The target, a HAD family hydrolase from a Chloroflexota bacterium, poses a problem of mixed chemistry. Its largely helical site sets aromatic and aliphatic side chains among charged ones, so a binder must cover oily surface without stranding polar groups. The binder here is a nanobody, with binding loops CDR1, CDR2 and CDR3. All structures are computed, so every effect on binding is a prediction rather than a measurement.

Target: MIKAVLLDLFGTVVAYGDIEAGTREAWTGILDALRLLGADPPYEAFAADWQAQFLTPLRPEEDTEATLFLGKVLRLFRSYGLPEDRAAALHGVNACINAWDRHLALPEDVLPTLRALRERHALALVSNFDHPPCVRRLLKRLDLAPHFDAILISGELRIDKPDPRIFARALEMVGCAPEEALFVGDNLDADIAGARAVGCRAVLIDMQGRHGAYDGERITALGDLLGLLGS

Starting nanobody: QVQLVESGGGLVQAGGSLRLSCAASGFNFSKYAVRWYRQAPGKEREWVAAINPSGDKTYYADSVKGRFTISRDNAKNTVYLQMNSLKPEDTAVYYCNVVRVGFGTILENYWGQGTQVTVSA

The two are predicted to dock like this:
């Protein structure tokens, strides 16, 4: 019997728009910060550098800023031989996030689905994101925050999916055993493998059809959960 | 169909060398960053090294810096991990991870099945 539903945020509760155009517009905000400090690489070279920085964990001496995202932007500046200008980094992060926010959408079925799920389930949000203020602002703007009994953001906890500790924390906050929880997410490793490793039922949500060959439980819209849980 | 196949693992004495390969198929490999992770018995999977899509920027965990070198050959859709001066604490299953980032999230990632590296004292 499922007592709690644990949800990923990006690609699960909120939908990406045009990923290519949106990513380019958002990352140009970070490129503009490099330009303010005197570097002007071609976009494609910058984008490869930024992707590598994003994917590379900060060393302890690099994890000194309010958010991991800021720390990674400062490390990017250093890799270009630029000063670690915190105001420029914050400006670039904000420009990136504001542009990205314009490309996110809340599918029409999400709020009705969350309301229906709450009738019988505790809800938790579990998001891997390096800049928690972005998540908090988005949840407020879209009126999503009141629907969740727990909100876990990796950048606040310094624990990312698929680490079992973030799932254990979510289960503790909603007060249920792993076998009483359903995890819904769009990432086969962080969400699906991660949730299964701790004993949760896992459902892949695949809004953009990227995983048609997946042979486990798969849905294409959040509202499809109501059929899986309530028949 | 996406496939990642690691190879090159084995048993080696401390101080020795191994070269791991990860061969990719079923997608445009040159668009993806690649990371190596490892997992020792009873421990969490840990990041080892990363390389950007074009191959000109590389990153290493402190525990392997100066001993390991990541490289890629986009014409062959293959990434390599040259491991020198191996120590018993390098004993682990090594996994390649191919990943694409968009916005501020990981959009796609794929894992290989892993290859065992055992370093005897």
């Amino acid at each position: 019997m499922i007592k709690a539903v644990l949800l990923d945020l990006f690609g699960t509760v909120v939908a990406y728009g045009d990923i290519e155009a949106g990513t380019r517009e958002a990352w140009t905000g970070i490129l503009d910060a490099l330009r303010l400090l005197g570097a002007d690489p071609p976009y494609e070279a910058f984008a490869a550098d930024w992707q590598a920085q994003f994917l590379t964990p900060l060393r302890p001496e690099e994890d000194t800023e309010a958010t991991l995202f800021l720390g990674k932007v400062l490390r990017l500046f250093r890799s270009y031989g630029l000063p670690e200008d915190r105001a420029a980094a914050l400006h670039g992060v904000n420009a990136c996030i504001n542009a990205w926010d314009r490309h996110l959408a809340l599918p029409e079925d999400v709020l009705p689905t969350l309301r229906a799920l709450r009738e019988r389930h505790a809800l938790a949000l579990v998001s891997n994101f390096d800049h928690p203020p972005c998540v908090r602002r988005l949840l407020k703007r879209l009126d999503l925050a009141p629907h969740f009994d727990a909100i876990l953001i990796s950048g606040e906890l310094r624990i990312d999916k698929p680490d079992p500790r973030i799932f254990a924390r979510a289960l503790e906050m909603v007060g249920c055993a792993p076998e009483e929880a359903l995890f819904v997410g769009d990432n086969l490793d962080a969400d699906i493998a991660g949730a299964r490793a701790v004993g949760c039922r896992a459902v892949l949500i695949d809004m953009q059809g990227r995983h048609g060959a997946y042979d486990g439980e798969r849905i294409t819209a959040l509202g499809d959960l109501l059929g899986l849980l309530g028949s | 169909q996406v496939q990642l196949v690691e190879s090159g693992g084995g048993l080696v004495q401390a101080g020795g060398s191994l070269r791991l390969s990860c061969a990719a198929s079923g997608f445009n490999f040159s668009k993806y960053a690649v990371r190596w992770y490892r997992q020792a018995p009873g421990k969490e999977r840990e990041w080892v090294a990363a390389i950007n899509p074009s191959g000109d920027k590389t990153y290493y965990a402190d525990s392997v810096k100066g001993r390991f070198t990541i490289s890629r050959d986009n014409a062959k859709n293959t990434v390599y991990l040259q491991m020198n001066s191996l120590k018993p604490e390098d004993t682990a299953v090594y996994y390649c991870n191919v990943v694409r980032v968009g916005f501020g999230t990981i959009l796609e990632n794929y894992w290989g099945q892993g290859t065992q590296v055992t370093v005897s004292a």

Numbering runs sequentially along each chain, not by an antibody scheme. Each round edits the running best and is compared with it.

## Round 1

Problem: What does p.Asn109Ser do in CDR3?

Solution: Predicted affinity rises, and the edit is carried forward. Asn109 hydrogen-bonds to target Asn187, whereas serine rests against target Asp189 and bonds to it, a natural pairing of hydroxyl and carboxylate. The binder's Ile106 backbone takes over bonding to Asn187, and its Lys31 gains a salt bridge with target Glu20.

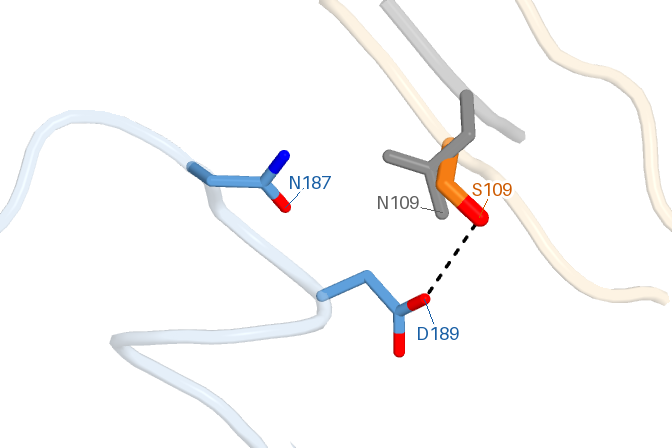
The p.Asn109Ser edit beside target Asn187 and Asp189, with the old side chain gray, the new one orange and target residues blue. In every panel, a dashed line is a polar contact in that particular model; the discussion ignores those that don't recur across predictions.

## Round 2

Problem: How does CDR3 take p.Arg100Lys + p.Phe103Asn + p.Gly104Ile?

Solution: The result is a poorer predicted binder and is discarded. Asn103 adds hydrogen bonds to target Thr23 and Trp100 but loses the phenylalanine's packing on target Ile19, Gly22 and His103. Ile104 gains aromatic neighbours, and Lys100 finds no lasting partner. Losing the ring may outweigh the gains, though the edits cannot be separated.

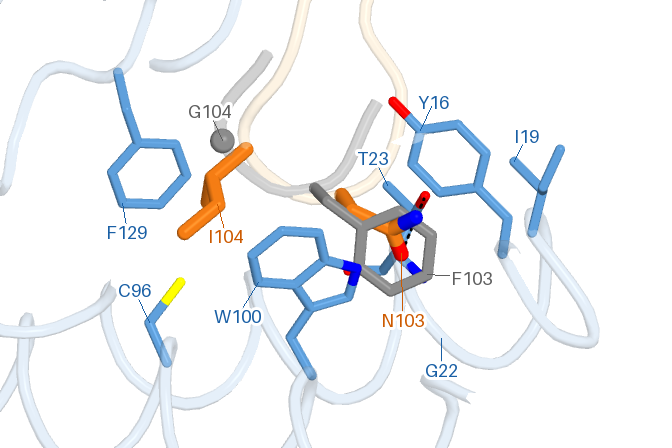
The p.Phe103Asn + p.Gly104Ile edits among target Tyr16, Ile19, Thr23, Trp100 and Phe129.

## Round 3

Problem: Is p.Arg35Lys, in CDR1, an even exchange?

Solution: No, predicted affinity falls, so arginine stays. Arg35 lies against target Leu55 and hydrogen-bonds to its backbone; lysine holds neither contact. Arginine's reach and flat, donor-rich tip probably matter more than charge alone.

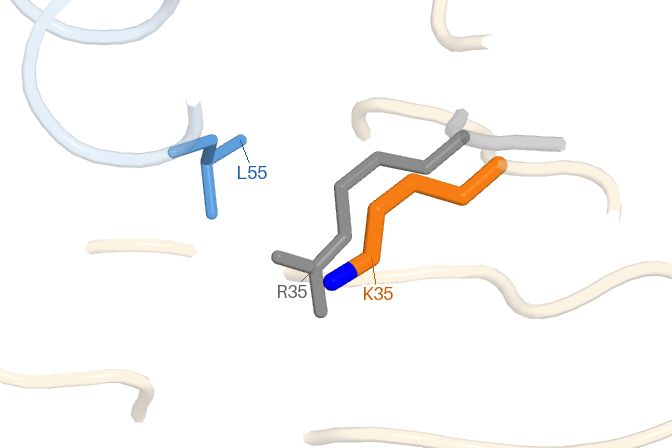
The p.Arg35Lys edit near target Leu55.

## Round 4

Problem: What follows from p.Leu107Ile in CDR3?

Solution: Predicted affinity is essentially unchanged, and the running best stands. Both isomers touch target Tyr16, and isoleucine also reaches target Ile19. The loss of two salt bridges elsewhere may offset that gain.

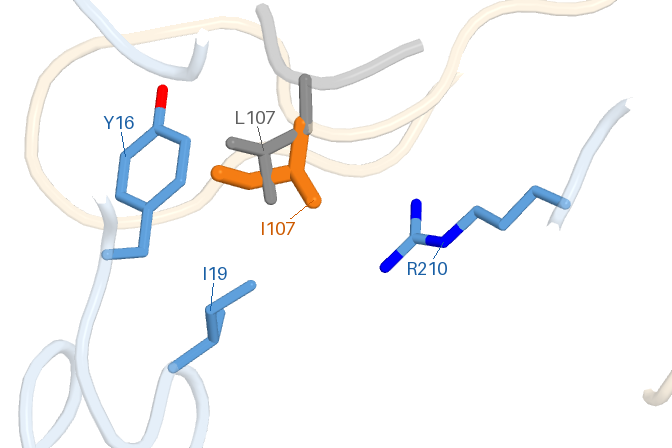
The p.Leu107Ile edit with target Tyr16, Ile19 and Arg210.

## Round 5

Problem: What happens with p.Arg35Lys + p.Arg100Ser + p.Leu107Pro, spanning CDR1 and CDR3?

Solution: The modelled interface deteriorates sharply, and the set is dropped. No reliable binding arrangement emerges, so the new contacts cannot be read. Lys35 is already unfavourable alone, and proline may distort CDR3, but the blame cannot be apportioned.

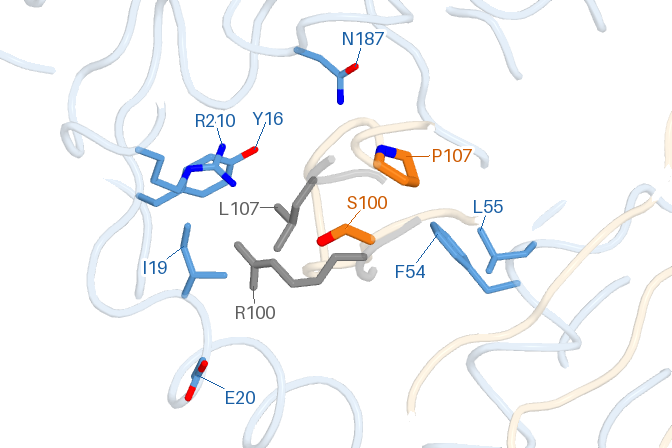
The p.Leu107Pro + p.Arg100Ser edits with target Tyr16, Ile19, Glu20 and Arg210.

## Round 6

Problem: How does p.Asn52Gly + p.Arg100Asn + p.Gly104Ala, across CDR2 and CDR3, fare?

Solution: It is a better predicted binder, and all three edits are kept. Ala104 nestles against target Phe69, Trp100 and Phe129, where glycine made only glancing contact. Asn100 has no stable partner but removes a positive charge near target Arg210. Gly52 gives up packing on target Ala48, which binder Pro53 now supplies. Any of these could contribute.

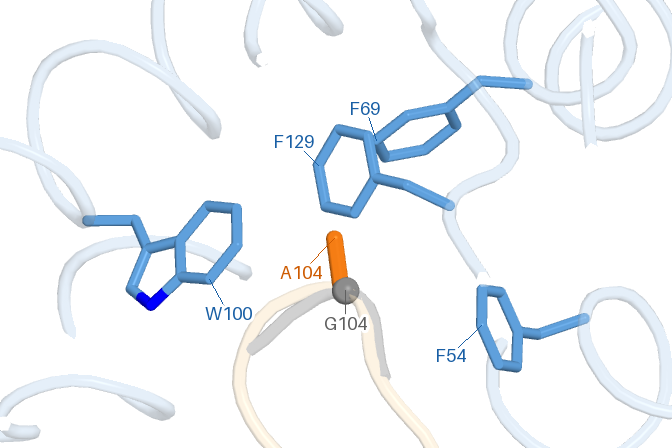
The p.Gly104Ala edit among target Phe54, Phe69, Trp100 and Phe129.

## Round 7

Problem: What if p.Tyr59Leu + p.Phe103Leu + p.Tyr110Val makes three aromatic CDR residues aliphatic?

Solution: Predicted affinity is much lower, so none is retained. Leu59 preserves tyrosine's packing but cannot hydrogen-bond to target Gln53. Leu103 loses target Ile19 and His103, and Val110 loses a faint touch on target His211. Binder Thr105 also lets go of target Tyr16 and Trp100. These losses may add up.

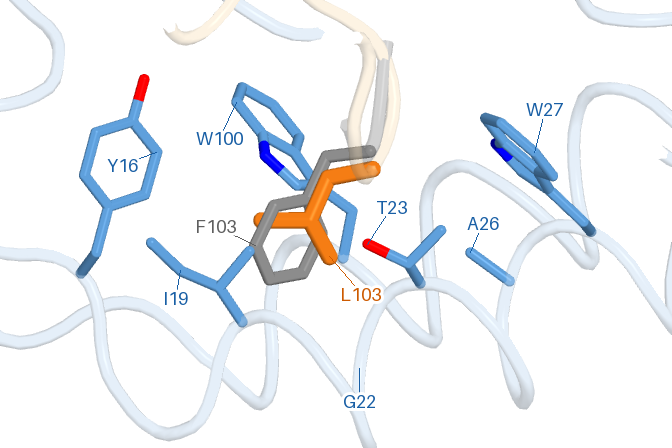
The p.Phe103Leu edit amid target Tyr16, Ile19, Gly22, Trp27 and Trp100.

## Round 8

Problem: What does p.Phe103Leu do alone?

Solution: It is expected to reduce affinity, and phenylalanine remains. Leucine keeps the backbone hydrogen bonds to target Thr23 and Trp27, but again misses target Ile19 and His103. A broad ring apparently fills this pocket better than a smaller hydrophobe.

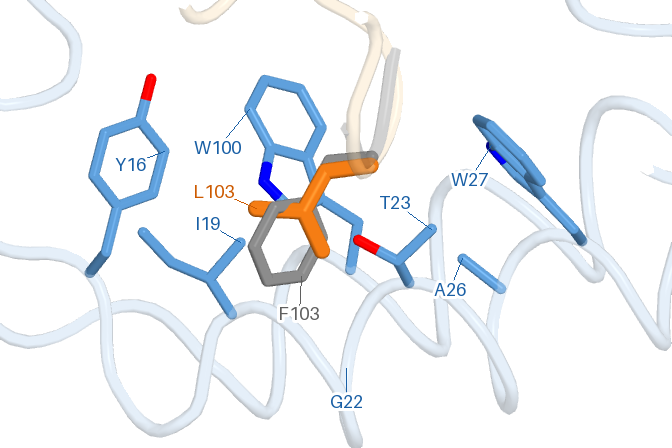
The p.Phe103Leu edit with target Ile19, Gly22, Thr23, Trp27 and Trp100.

## Round 9

Problem: Does p.Val99Met suit CDR3?

Solution: Predicted affinity drops, and valine is retained. Both residues contact target Leu55, so the direct contacts do not explain the result. The longer chain may disturb the wider fit, since binder Pro53 and Tyr59 lose packing on target Gln51 and Gln53, respectively.

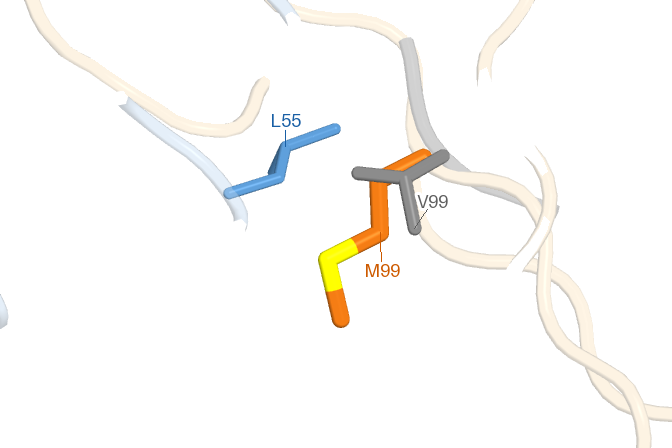
The p.Val99Met edit beside target Leu55.

## Round 10

Problem: Where does p.Tyr110Gln, at the end of CDR3, lead?

Solution: It gives a poorer predicted binder and is set aside. Tyrosine only brushes target His211, and glutamine makes no persistent contact. The effect may be indirect, as binder Ser109 stops packing on target Asp189.

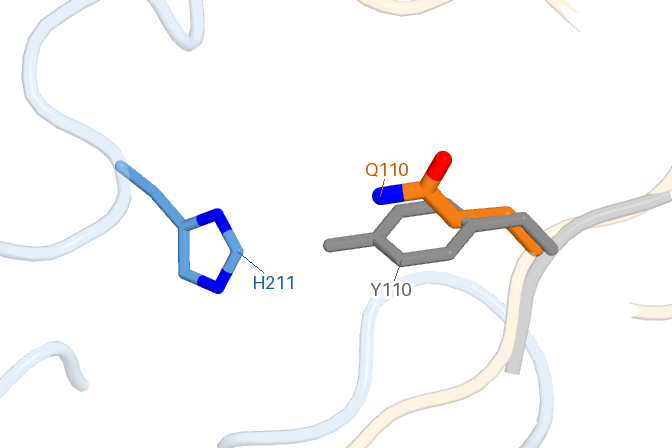
The p.Tyr110Gln edit near target His211.

## Round 11

Problem: What comes of p.Ser54Ile in CDR2?

Solution: The modelled interface improves, and isoleucine joins the running best. Serine scarcely reaches target Ala48, while isoleucine packs against it and target Glu44. The larger hydrophobe plausibly covers exposed carbon on this helix. Binder Lys57 also regains a salt bridge with target Asp49.

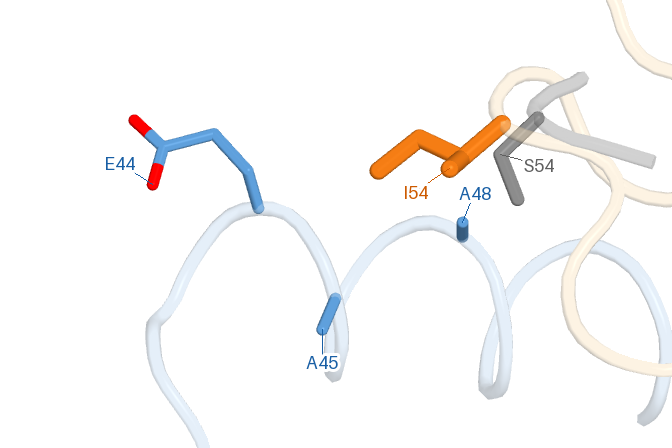
The p.Ser54Ile edit beside target Glu44, Ala45 and Ala48.

## Round 12

Problem: How does CDR2 respond to p.Gly52Thr?

Solution: Predicted affinity is lower, so glycine stays. Threonine, like glycine, only grazes target Ala48, but binder Pro53 and Ile54 both lose their packing there, and Ile54 leaves target Glu44. The branched side chain may push the loop off the helix.

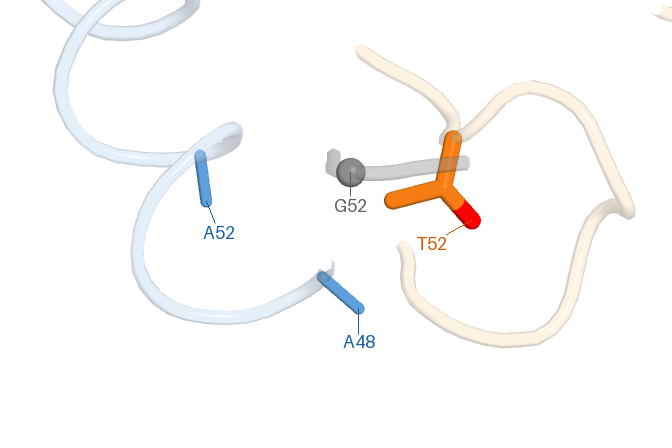
The p.Gly52Thr edit near target Ala48 and Ala52.

## Round 13

Problem: What is the effect of p.Ala33Arg in CDR1?

Solution: Predicted affinity falls steeply, and the edit is rejected. Alanine just skims target Leu55; arginine bonds to the backbone of target Ala48 and packs on target Gln51 and Ala52. However, binder Arg35 loses its hold on Leu55, and binder Trp47 leaves target Thr56. The added bulk seems to displace more valuable contacts.

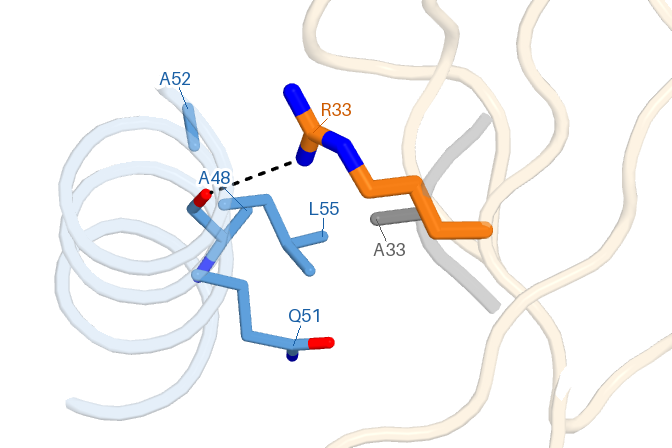
The p.Ala33Arg edit among target Ala48, Gln51, Ala52 and Leu55.

## Round 14

Problem: How does p.Pro53Ile + p.Val101Thr + p.Tyr110Phe, in CDR2 and CDR3, compare?

Solution: This is a far poorer predicted binder and is not adopted. Ile53 loosens proline's fit against target Ala48 and Gln51. Thr101 trades target Trp27 for Gln51 and brings a hydroxyl to an oily patch, while Phe110 loses the faint touch on target His211. No edit's share is isolated.

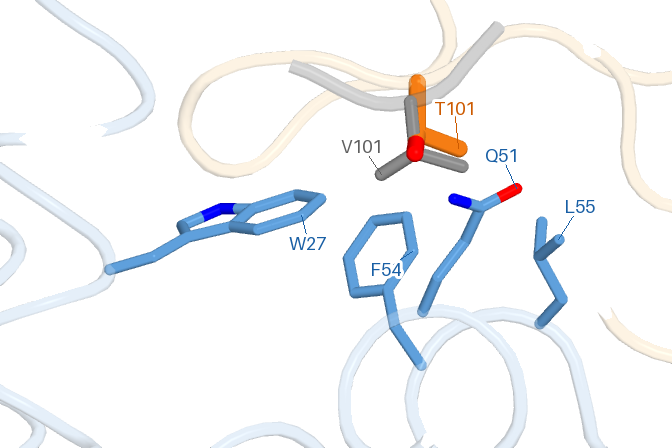
The p.Val101Thr edit with target Trp27, Gln51, Phe54 and Leu55.

## The overall best

The round 11 design, carrying p.Asn52Gly + p.Ser54Ile + p.Arg100Asn + p.Gly104Ala + p.Asn109Ser, is a far better predicted binder than the start, with a confidently modelled interface.

Final nanobody: QVQLVESGGGLVQAGGSLRLSCAASGFNFSKYAVRWYRQAPGKEREWVAAIGPIGDKTYYADSVKGRFTISRDNAKNTVYLQMNSLKPEDTAVYYCNVVNVGFATILESYWGQGTQVTVSA

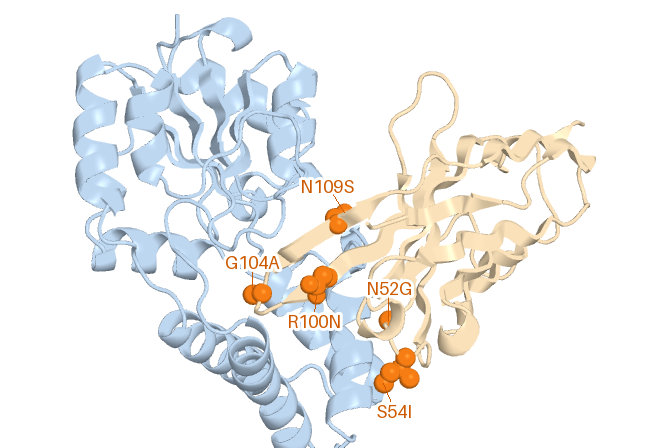
The final complex, with the target pale blue, the binder pale orange and side chains that differ from the start as orange spheres.

## What this target wants

The predictions favour a hydrophobic CDR3 tip, with binder Phe103 filling the pocket lined by target Tyr16, Ile19, Trp100 and His103. Binder Val101 and Ala104 add packing, though neither is tested alone. Around target Leu55, they favour binder Arg35 for its backbone hydrogen bond, with compact Ala33 and Val99.

In CDR2, the preference is for tiny Gly52 and hydrophobic Ile54, which appear to seat the loop against target Ala48. At the polar edge, the predictions favour binder Ser109 bonding to target Asp189, with binder Tyr110 left intact. They disfavour shrinking the ring at binder position 103, lysine at 35, and added bulk at 33, 52 or 99, even when it makes new contacts.